Scientist: The target is a tetratricopeptide repeat protein from Haemophilus influenzae: MEAANKGDYQTALKLLQPLAAQGHAKAQFNLGTMYHNGEGVKRDLSKAKEWLRKACDKDNKKARDTLKM

The starting nanobody, numbered sequentially rather than by an antibody scheme, is: QVQLVESGGGLVQAGGSLRLSCAASGRTSSDFTYGWFRQAPGKERDIVAAILPSEGLTYYADSVKGRFTISRDNAKNTVYLQMNSLKPEDTAVYYCNAVDIYLPVSRRRFSWGQGTQVTVSS

The predicted pose of the binder on its target:
């Protein structure tokens, strides 16, 4: 299971990073949660908040809820 | 698990067109994001285009924008990549990918097809 998870993290980054940069709120939310949990990237709460805030500015309710945590 | 089968690749001259298909079967979902990725020899597999479930929102890499169009037919569980104005630089194995991006990464399952070769001659 570990080897499959490494490939899945890299695939997620290749998909989510450009979508998040393009402004897709769902991708920004997912990228933020990856930084929040240290999934495929080093855990970084500052980057997590930055991406989640961008998702919230796009009216993503789930991002607003996550920021309250 | 969802199974993905790519088809439609082949040899085409520069300036030509091809339409790739990605047929999904098994545990499909209208909530999947589909992506087309490609890998040229000696290079990393990189994203080409993606189509999100809601409202048909799409993404295109700068190198293909204006030439490629991704679309989906949820009734047939099939995703297409219309490739126009093909260039030799587009030569690669093209892979379809499916994922529900709302799931946590630990539960997110990325499914890949076997790939279909596209060769563009000058």
């Amino acid at each position: 299971m570990e080897a499959a998870n490494k490939g899945d993290y890299q695939t997620a980054l290749k998909l989510l990073q450009p979508l998040a940069a393009q402004g897709h709120a769902k991708a920004q939310f997912n990228l933020g949660t990856m930084y929040h949990n240290g999934e495929g990237v080093k855990r970084d709460l500052s980057k997590a908040k930055e991406w989640l805030r961008k998702a919230c500015d796009k009216d993503n309710k789930k991002a607003r809820d996550t920021l309250k945590m | 698990q969802v199974q993905l089968v790519e088809s439609g690749g082949g040899l085409v001259q520069a300036g030509g067109s091809l339409r790739l298909s990605c047929a999904a079967s098994g545990r499909t979902s209208s909530d999947f994001t589909y992506g087309w990725f490609r890998q040229a020899p000696g290079k990393e597999r990189d994203i080409v285009a993606a189509i999100l479930p809601s409202e048909g929102l799409t993404y295109y890499a700068d190198s293909v924008k204006g030439r490629f169009t991704i679309s989906r037919d949820n009734a047939k569980n099939t995703v297409y990549l219309q490739m126009n104005s093909l260039k030799p630089e587009d030569t690669a194995v093209y892979y379809c990918n499916a994922v529900d991006i709302y799931l946590p990464v630990s539960r997110r399952r990325f499914s890949w097809g076997q790939g279909t070769q596209v060769t563009v001659s000058s």

Colleague: Every structure and binding effect we discuss is computed, not measured.

Scientist: The first trial is R108F, in the binder's CDR3, where Arg108 hydrogen-bonds to the target's Asn30. What's it likely to do to binding?

Colleague: Likely enhance it greatly, making this the best design so far. Phe108 trades the hydrogen bond for contact with the target's Ala12 and Leu16, a nonpolar patch that probably suits a hydrophobic side chain better than a charged one. Elsewhere, binder Phe37 meets target Thr11, while binder Val105 leaves target Glu39.

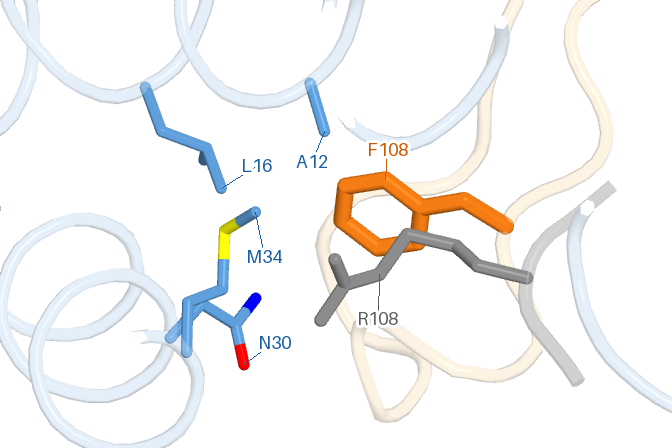
R108F, with the old side chain gray, the new one orange, and target Ala12, Leu16, Asn30 and Met34 blue. These views use one predicted model apiece and draw its polar contacts as dashes; the discussion ignores those that don't recur across predictions.

Scientist: In CDR3, Asn97 grazes the target's Thr11, and Leu103 its Lys26 and Asn30. Is N97H+L103W enhancing, neutral or detrimental?

Colleague: Detrimental, by prediction, so both substitutions are dropped. His97 only brushes target Leu15, and Trp103 target Asn30. The larger rings seem to add bulk without useful packing, though neither can be blamed alone.

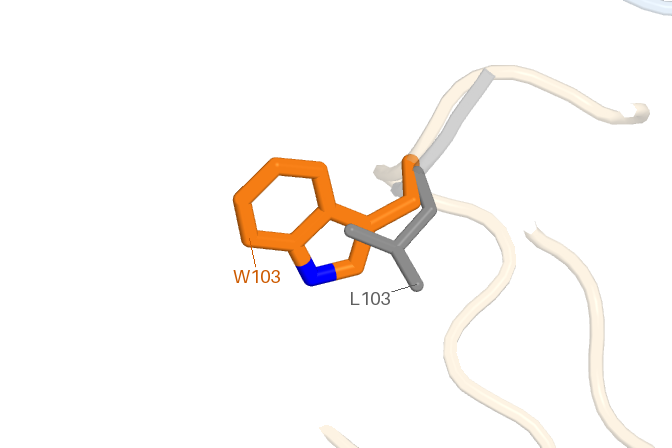
L103W, with no target residue near enough to draw.

Scientist: Ala50, in CDR2, lightly touches the target's Leu15. Does A50L favour binding or disfavour it?

Colleague: Neither, the predictions suggest. Leu50 reaches target Leu15 and Leu19, but the binder's Thr33 and Ile47 lose their hold on Leu15. The gains and losses may cancel, and alanine stays.

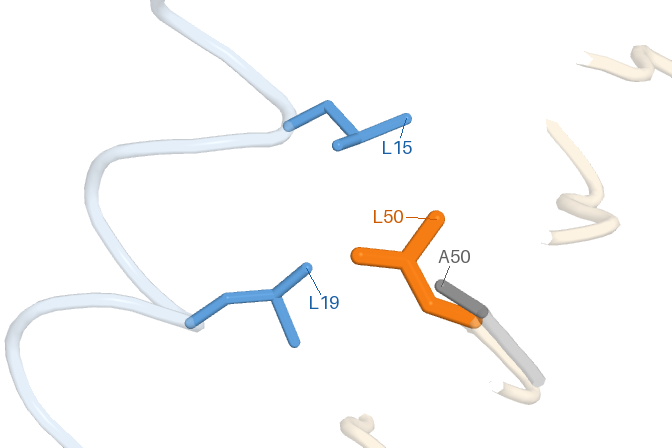
A50L beside target Leu15 and Leu19.

Scientist: A50V puts a smaller branched side chain by that same Leu15. Is it worth pursuing?

Colleague: Not for binding, which is predicted to be about unchanged. Val50 rests against target Leu15 while binder Thr33 loses that contact. Again, extra bulk here appears only to redistribute the packing.

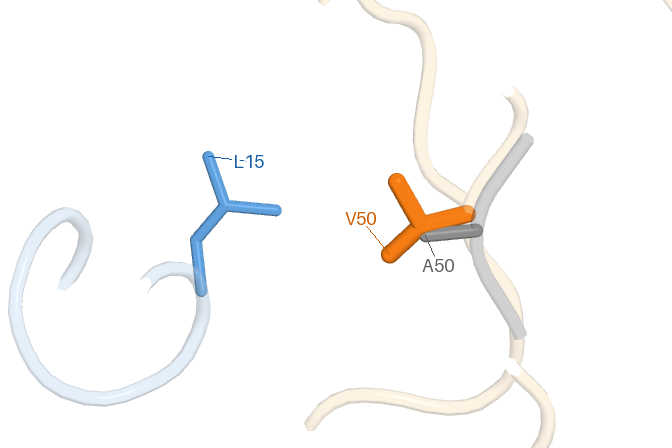
A50V beside target Leu15.

Scientist: Arg109, in CDR3, skims the target's Glu2, Ala3, Ala4 and Asp8. Is binding diminished in the R109L variant?

Colleague: No, it is modelled as much the same, and arginine stays. Leu109 lies against target Asn5, while binder Phe37 loses target Thr11. In this design the arginine's charge seems to contribute little.

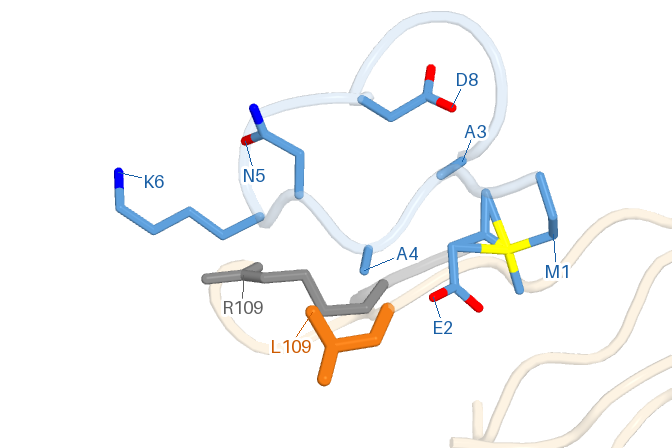
R109L with target Met1 through Lys6, and Asp8.

Scientist: Leu57, in CDR2, now has only a glancing contact with the target's His24. What is the expected affinity change for L57D?

Colleague: None to speak of, so it isn't kept. Aspartate sits more snugly against His24, but that contact brings no evident benefit.

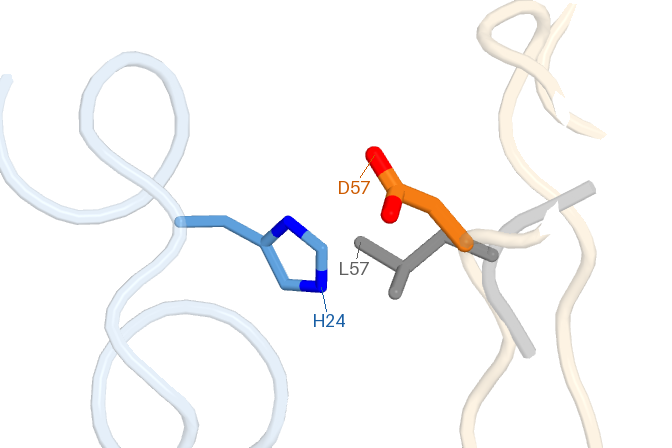
L57D beside target His24.

Scientist: Tyr102, in CDR3, leans on the target's Lys26. What's Y102K likely to do to binding?

Colleague: Likely nothing, and tyrosine stays. Lys102 also lies against Lys26, despite their like charges. Its hydrocarbon stem may stand in for the ring while its tip points away.

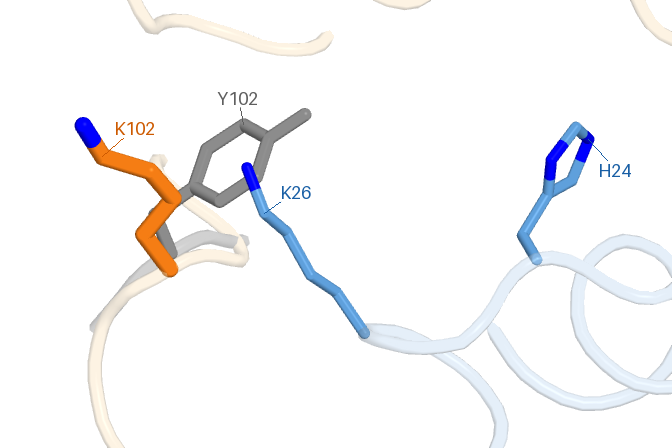
Y102K with target His24 and Lys26.

Scientist: Back at Arg109, loosely touching the target's N-terminal stretch, how would you classify R109Y?

Colleague: Neutral for predicted affinity, so it is set aside. Tyr109 finds no lasting partner. Binder Thr33 loses target Leu15, and binder Arg45 loses its backbone hydrogen bond to target Lys14, apparently at little cost.

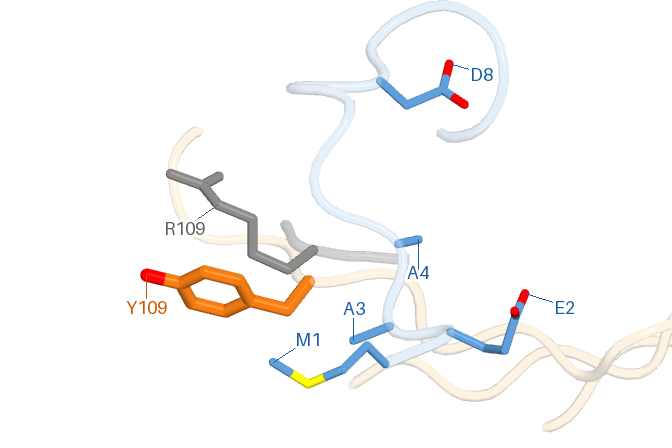
R109Y with target Met1 through Ala4, and Asp8.

Scientist: Binder Leu57 brushes target His24, and Ser106 in CDR3 brushes target Ala4, Tyr9 and Glu39. Does L57R+S106T favour binding or disfavour it?

Colleague: Neither, as computed, and the pair isn't kept. Arg57 skims the target's Gln22, Gly23 and His24, and Thr106 its Tyr9 and Glu39. Binder Arg45 again loses its backbone bond. Both substitutions seem to exchange one marginal contact for another.

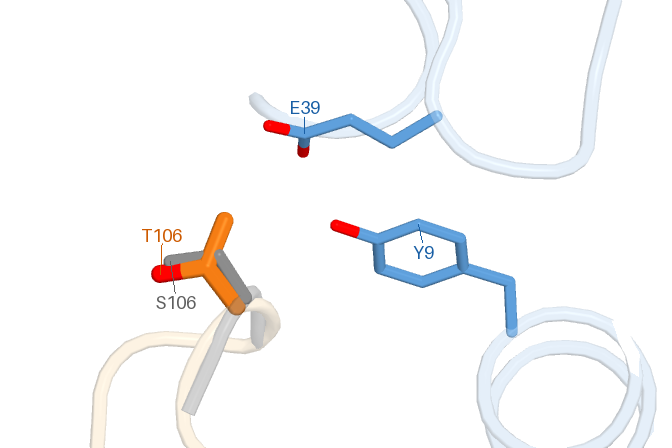
S106T with target Tyr9 and Glu39.

Scientist: R109I puts a beta-branched residue where arginine grazes target Glu2 through Ala4, and Asp8. Is that variant worth pursuing?

Colleague: Not for predicted binding, which hardly moves. Ile109 makes no stable contact. With leucine, tyrosine and isoleucine all neutral, there seems to be no hydrophobic pocket here to exploit.

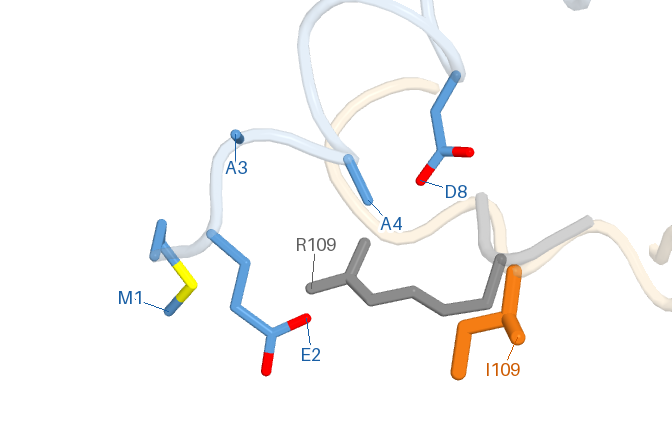
R109I with target Met1 through Ala4, and Asp8.

Scientist: Tyr59, in CDR2, rests on the target's Pro18 and Gln22. Is binding diminished by Y59F?

Colleague: No, it is predicted to hold level, and tyrosine stays. Phe59 keeps Pro18 but loses Gln22, suggesting that the hydroxyl and the glutamine contact add little.

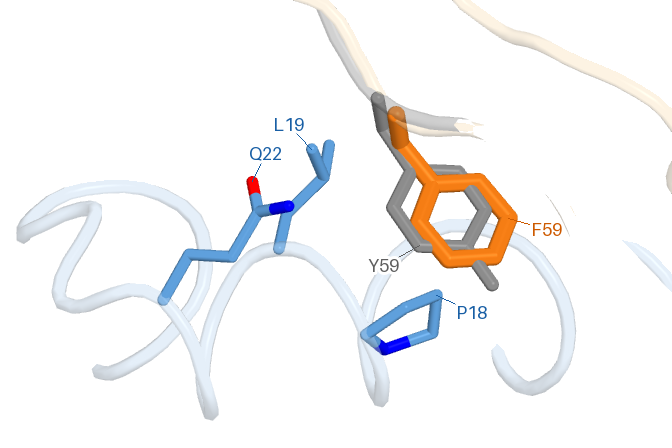
Y59F with target Pro18, Leu19 and Gln22.

Scientist: In CDR3, Leu103 grazes target Lys26 and Asn30, while Phe110 lies across target Asp8, Thr11, Ala12 and Leu15. What is the expected affinity change for L103E+F110E?

Colleague: A large predicted decrease, so the pair is dropped. Glu103 merely brushes Asn30. Glu110 keeps Thr11 but loses Ala12 and Leu15, and puts a negative charge near Asp8. Binder Ile47 gains target Pro18. Lost nonpolar packing and repulsion at 110 are plausible causes, though this trial doesn't separate the substitutions.

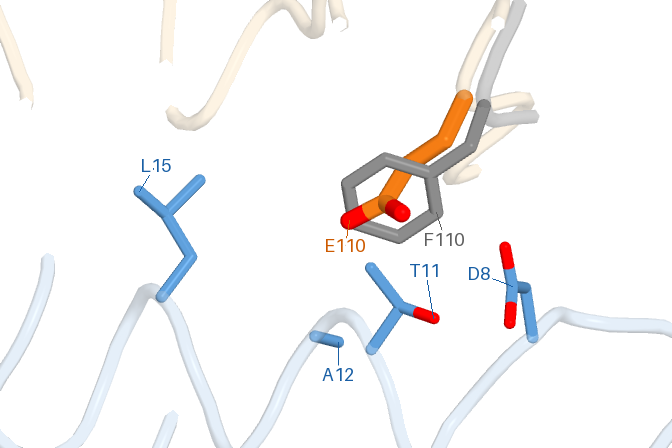
F110E with target Asp8, Thr11, Ala12 and Leu15.

Scientist: Val105, in CDR3, sits against the target's Asn30 and Met34. What's V105P likely to do to binding?

Colleague: Likely enhance it, and it joins R108F in the best design so far. Pro105 keeps both contacts and adds the target's Thr33. Binder Ile101 gains target Lys26, while Phe108 slips off target Leu16. Proline restricts the backbone, so it may hold the loop in a shape that fits this helix.

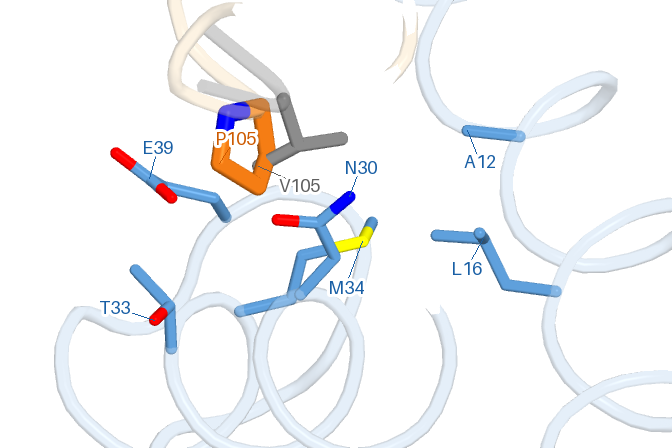
V105P with target residues including Asn30, Thr33 and Met34.

Scientist: Binder Phe110 now has a backbone hydrogen bond to target Asp8, besides covering Asp8, Thr11, Ala12 and Leu15. Is F110L enhancing, neutral or detrimental?

Colleague: Strongly detrimental in the predictions, so phenylalanine stays. Leu110 still touches Asp8 and Thr11, but loses Ala12, Leu15 and the hydrogen bond. A salt bridge that binder Arg109 now makes to Asp8 goes too. This single substitution suggests that hydrophobicity isn't enough, and that the ring's reach and flat shape matter.

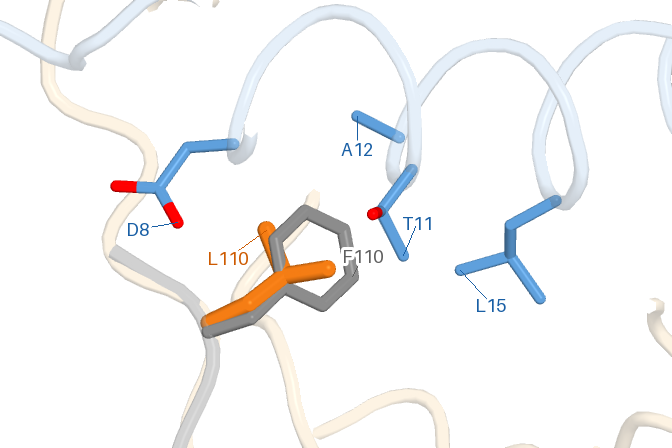
F110L with target Asp8, Thr11, Ala12 and Leu15.

Scientist: In CDR3, Ile101 contacts target Lys26 and has a backbone hydrogen bond to target Asn30. Ser106 bonds backbone to backbone with target Ala4. Does I101V+S106G favour binding or disfavour it?

Colleague: It heavily disfavours modelled binding and is dropped. Val101 keeps Asn30 but loses Lys26. Gly106 loses the Ala4 bond and only skims target Asn5 and Tyr9. The binder's Phe37, Pro105 and Arg109 also lose their links to target Lys14, Thr33 and Glu2, respectively, the last a salt bridge. A shorter side chain and a flexible glycine may loosen the loop, but their shares are unknown.

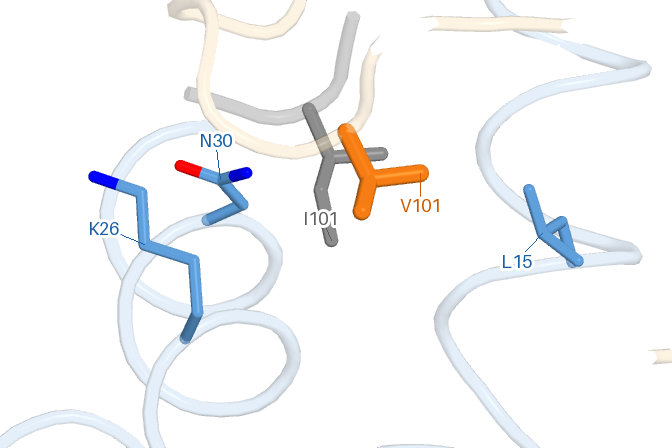
I101V with target Leu15, Lys26 and Asn30.

Scientist: Also in CDR3, Arg107 rests on target Met1, while Arg109 lies against target Glu2 and forms salt bridges with it and Asp8. Is R107G+R109K worth pursuing?

Colleague: No, it is predicted to bind worse. Neither new residue keeps a stable contact, and the backbone bonds from binder Ser106 to target Ala4 and binder Phe110 to target Asp8 disappear, though Phe108 regains target Leu16. The loop seems to release the target's N-terminal stretch, perhaps through glycine's flexibility, but either substitution could contribute.

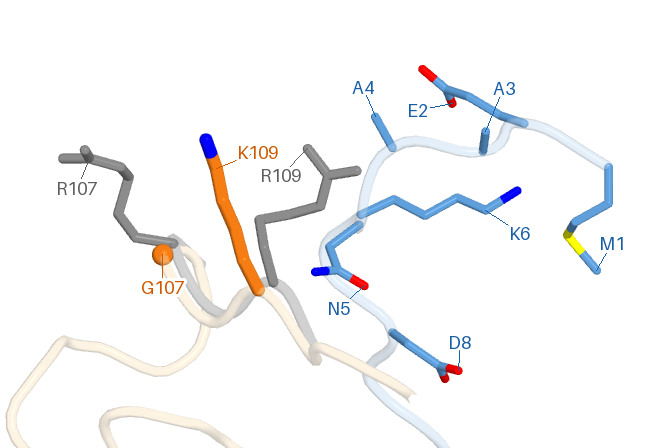
R107G+R109K with target Met1 through Lys6, and Asp8.

Scientist: Binder Ile101 touches target Lys26 and bonds to Asn30, and binder Phe108 sits on target Ala12. Is binding diminished in the I101L+F108M variant?

Colleague: No, it is computed to be about equal, so the best design so far stands. Leu101 keeps the backbone bond and trades Lys26 for target Leu16. Met108 meets Asn30 instead of Ala12, and binder Arg109 gains target Ala3 and Ala4. This area seems to accept more than one hydrophobic arrangement.

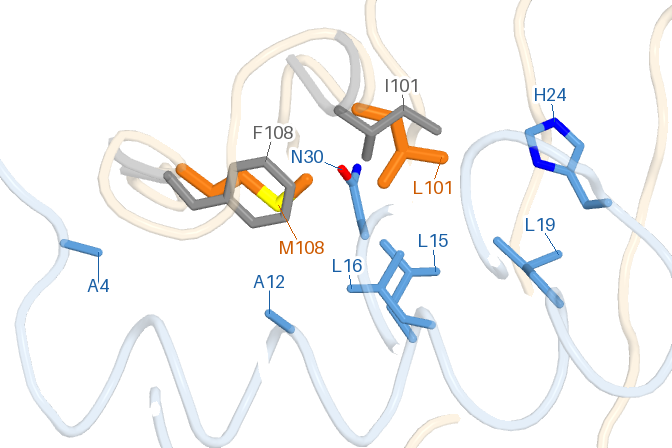
I101L+F108M with target residues including Ala12, Leu16 and Asn30.

Scientist: I101K+F108K replaces those same residues, by target Lys26, Asn30 and Ala12. What is the expected affinity change?

Colleague: A large predicted decrease, and the pair is dropped. The binder can't be placed reliably, so there are no contacts to interpret. Chemically, putting positive charges by a nonpolar patch and target Lys26 could be costly.

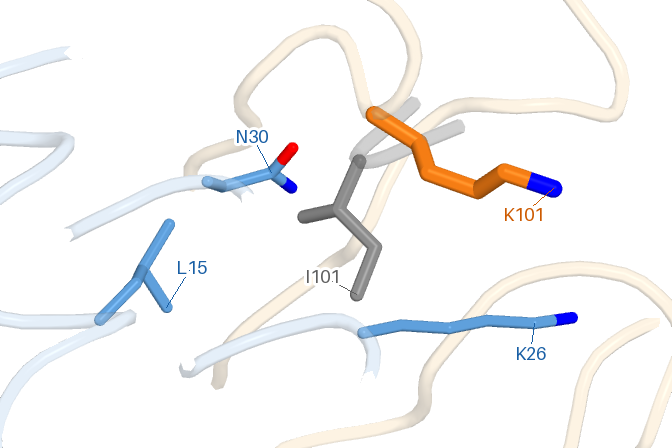
I101K with target Leu15, Lys26 and Asn30.

Scientist: With binder Phe108 on target Ala12, and binder Arg109 bridging target Glu2 and Asp8, what's F108M+R109K likely to do to binding?

Colleague: Likely enhance it, and both substitutions are kept. Met108 settles against target Leu16. Lys109 lies along target Glu2, Ala3 and Asp8, keeping only the Asp8 salt bridge. Binder Leu103 gains a backbone hydrogen bond to target Asn30, while Ile101 leaves target Lys26. The flexible side chains may let the loop seat better. Each also appears in a pair that brings no gain, so neither earns the credit alone.

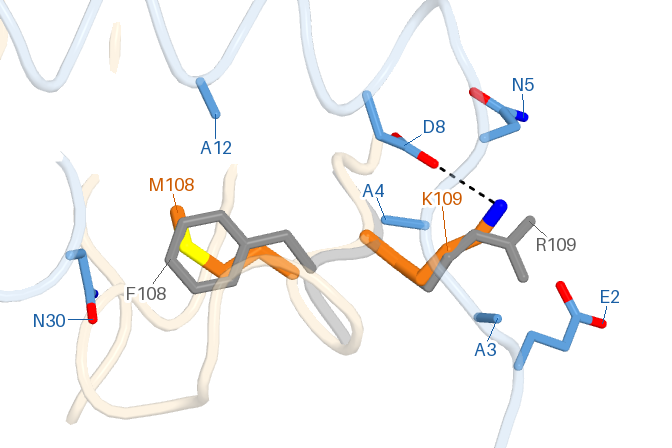
F108M+R109K with target residues including Glu2, Ala3, Asp8, Ala12 and Asn30.

Scientist: Which design is best overall?

Colleague: The one carrying V105P+R108M+R109K, predicted to bind far better than the start, with a confidently modelled interface: QVQLVESGGGLVQAGGSLRLSCAASGRTSSDFTYGWFRQAPGKERDIVAAILPSEGLTYYADSVKGRFTISRDNAKNTVYLQMNSLKPEDTAVYYCNAVDIYLPPSRMKFSWGQGTQVTVSS

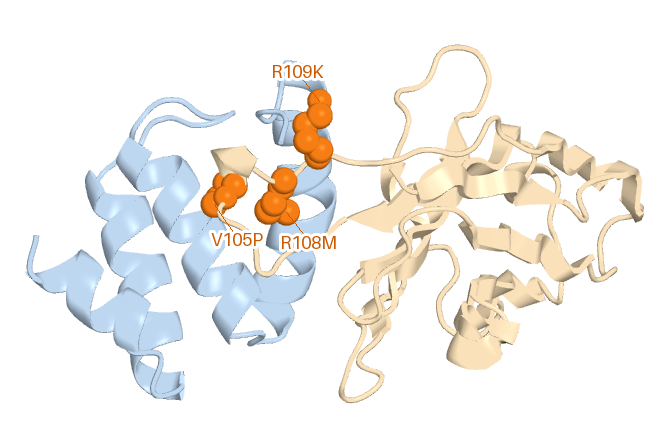
The whole final complex, with the target pale blue, the binder pale orange, and side chains that differ from the start as orange spheres.

Scientist: What does this target want from a binder?

Colleague: The predictions favour a CDR3 that covers the target's Ala12, Leu15 and Leu16 with nonpolar side chains. That means phenylalanine at binder position 110, methionine or phenylalanine at 108, and isoleucine or perhaps leucine nearby at 101. They also favour proline at 105, against target Asn30, Thr33 and Met34, and backbone hydrogen bonds to target Ala4, Asp8 and Asn30. Lysine at 109, alongside Met108, suits the acidic Asp8.

Outside that loop, the binder's Phe37 and Trp112 cover target Thr11, its Thr33 and Ile47 meet target Leu15, and its Glu44 pairs with target Lys14, though no trial tests these directly. The substitutions at binder positions 50, 57, 59 and 102 make little predicted difference.

The predictions argue most clearly against replacing the ring at 110 with leucine. From paired substitutions, and so with less certainty, they also discourage acids at 103 and 110, lysines at 101 and 108, bulkier rings at 97 and 103, and glycine at 106 or 107.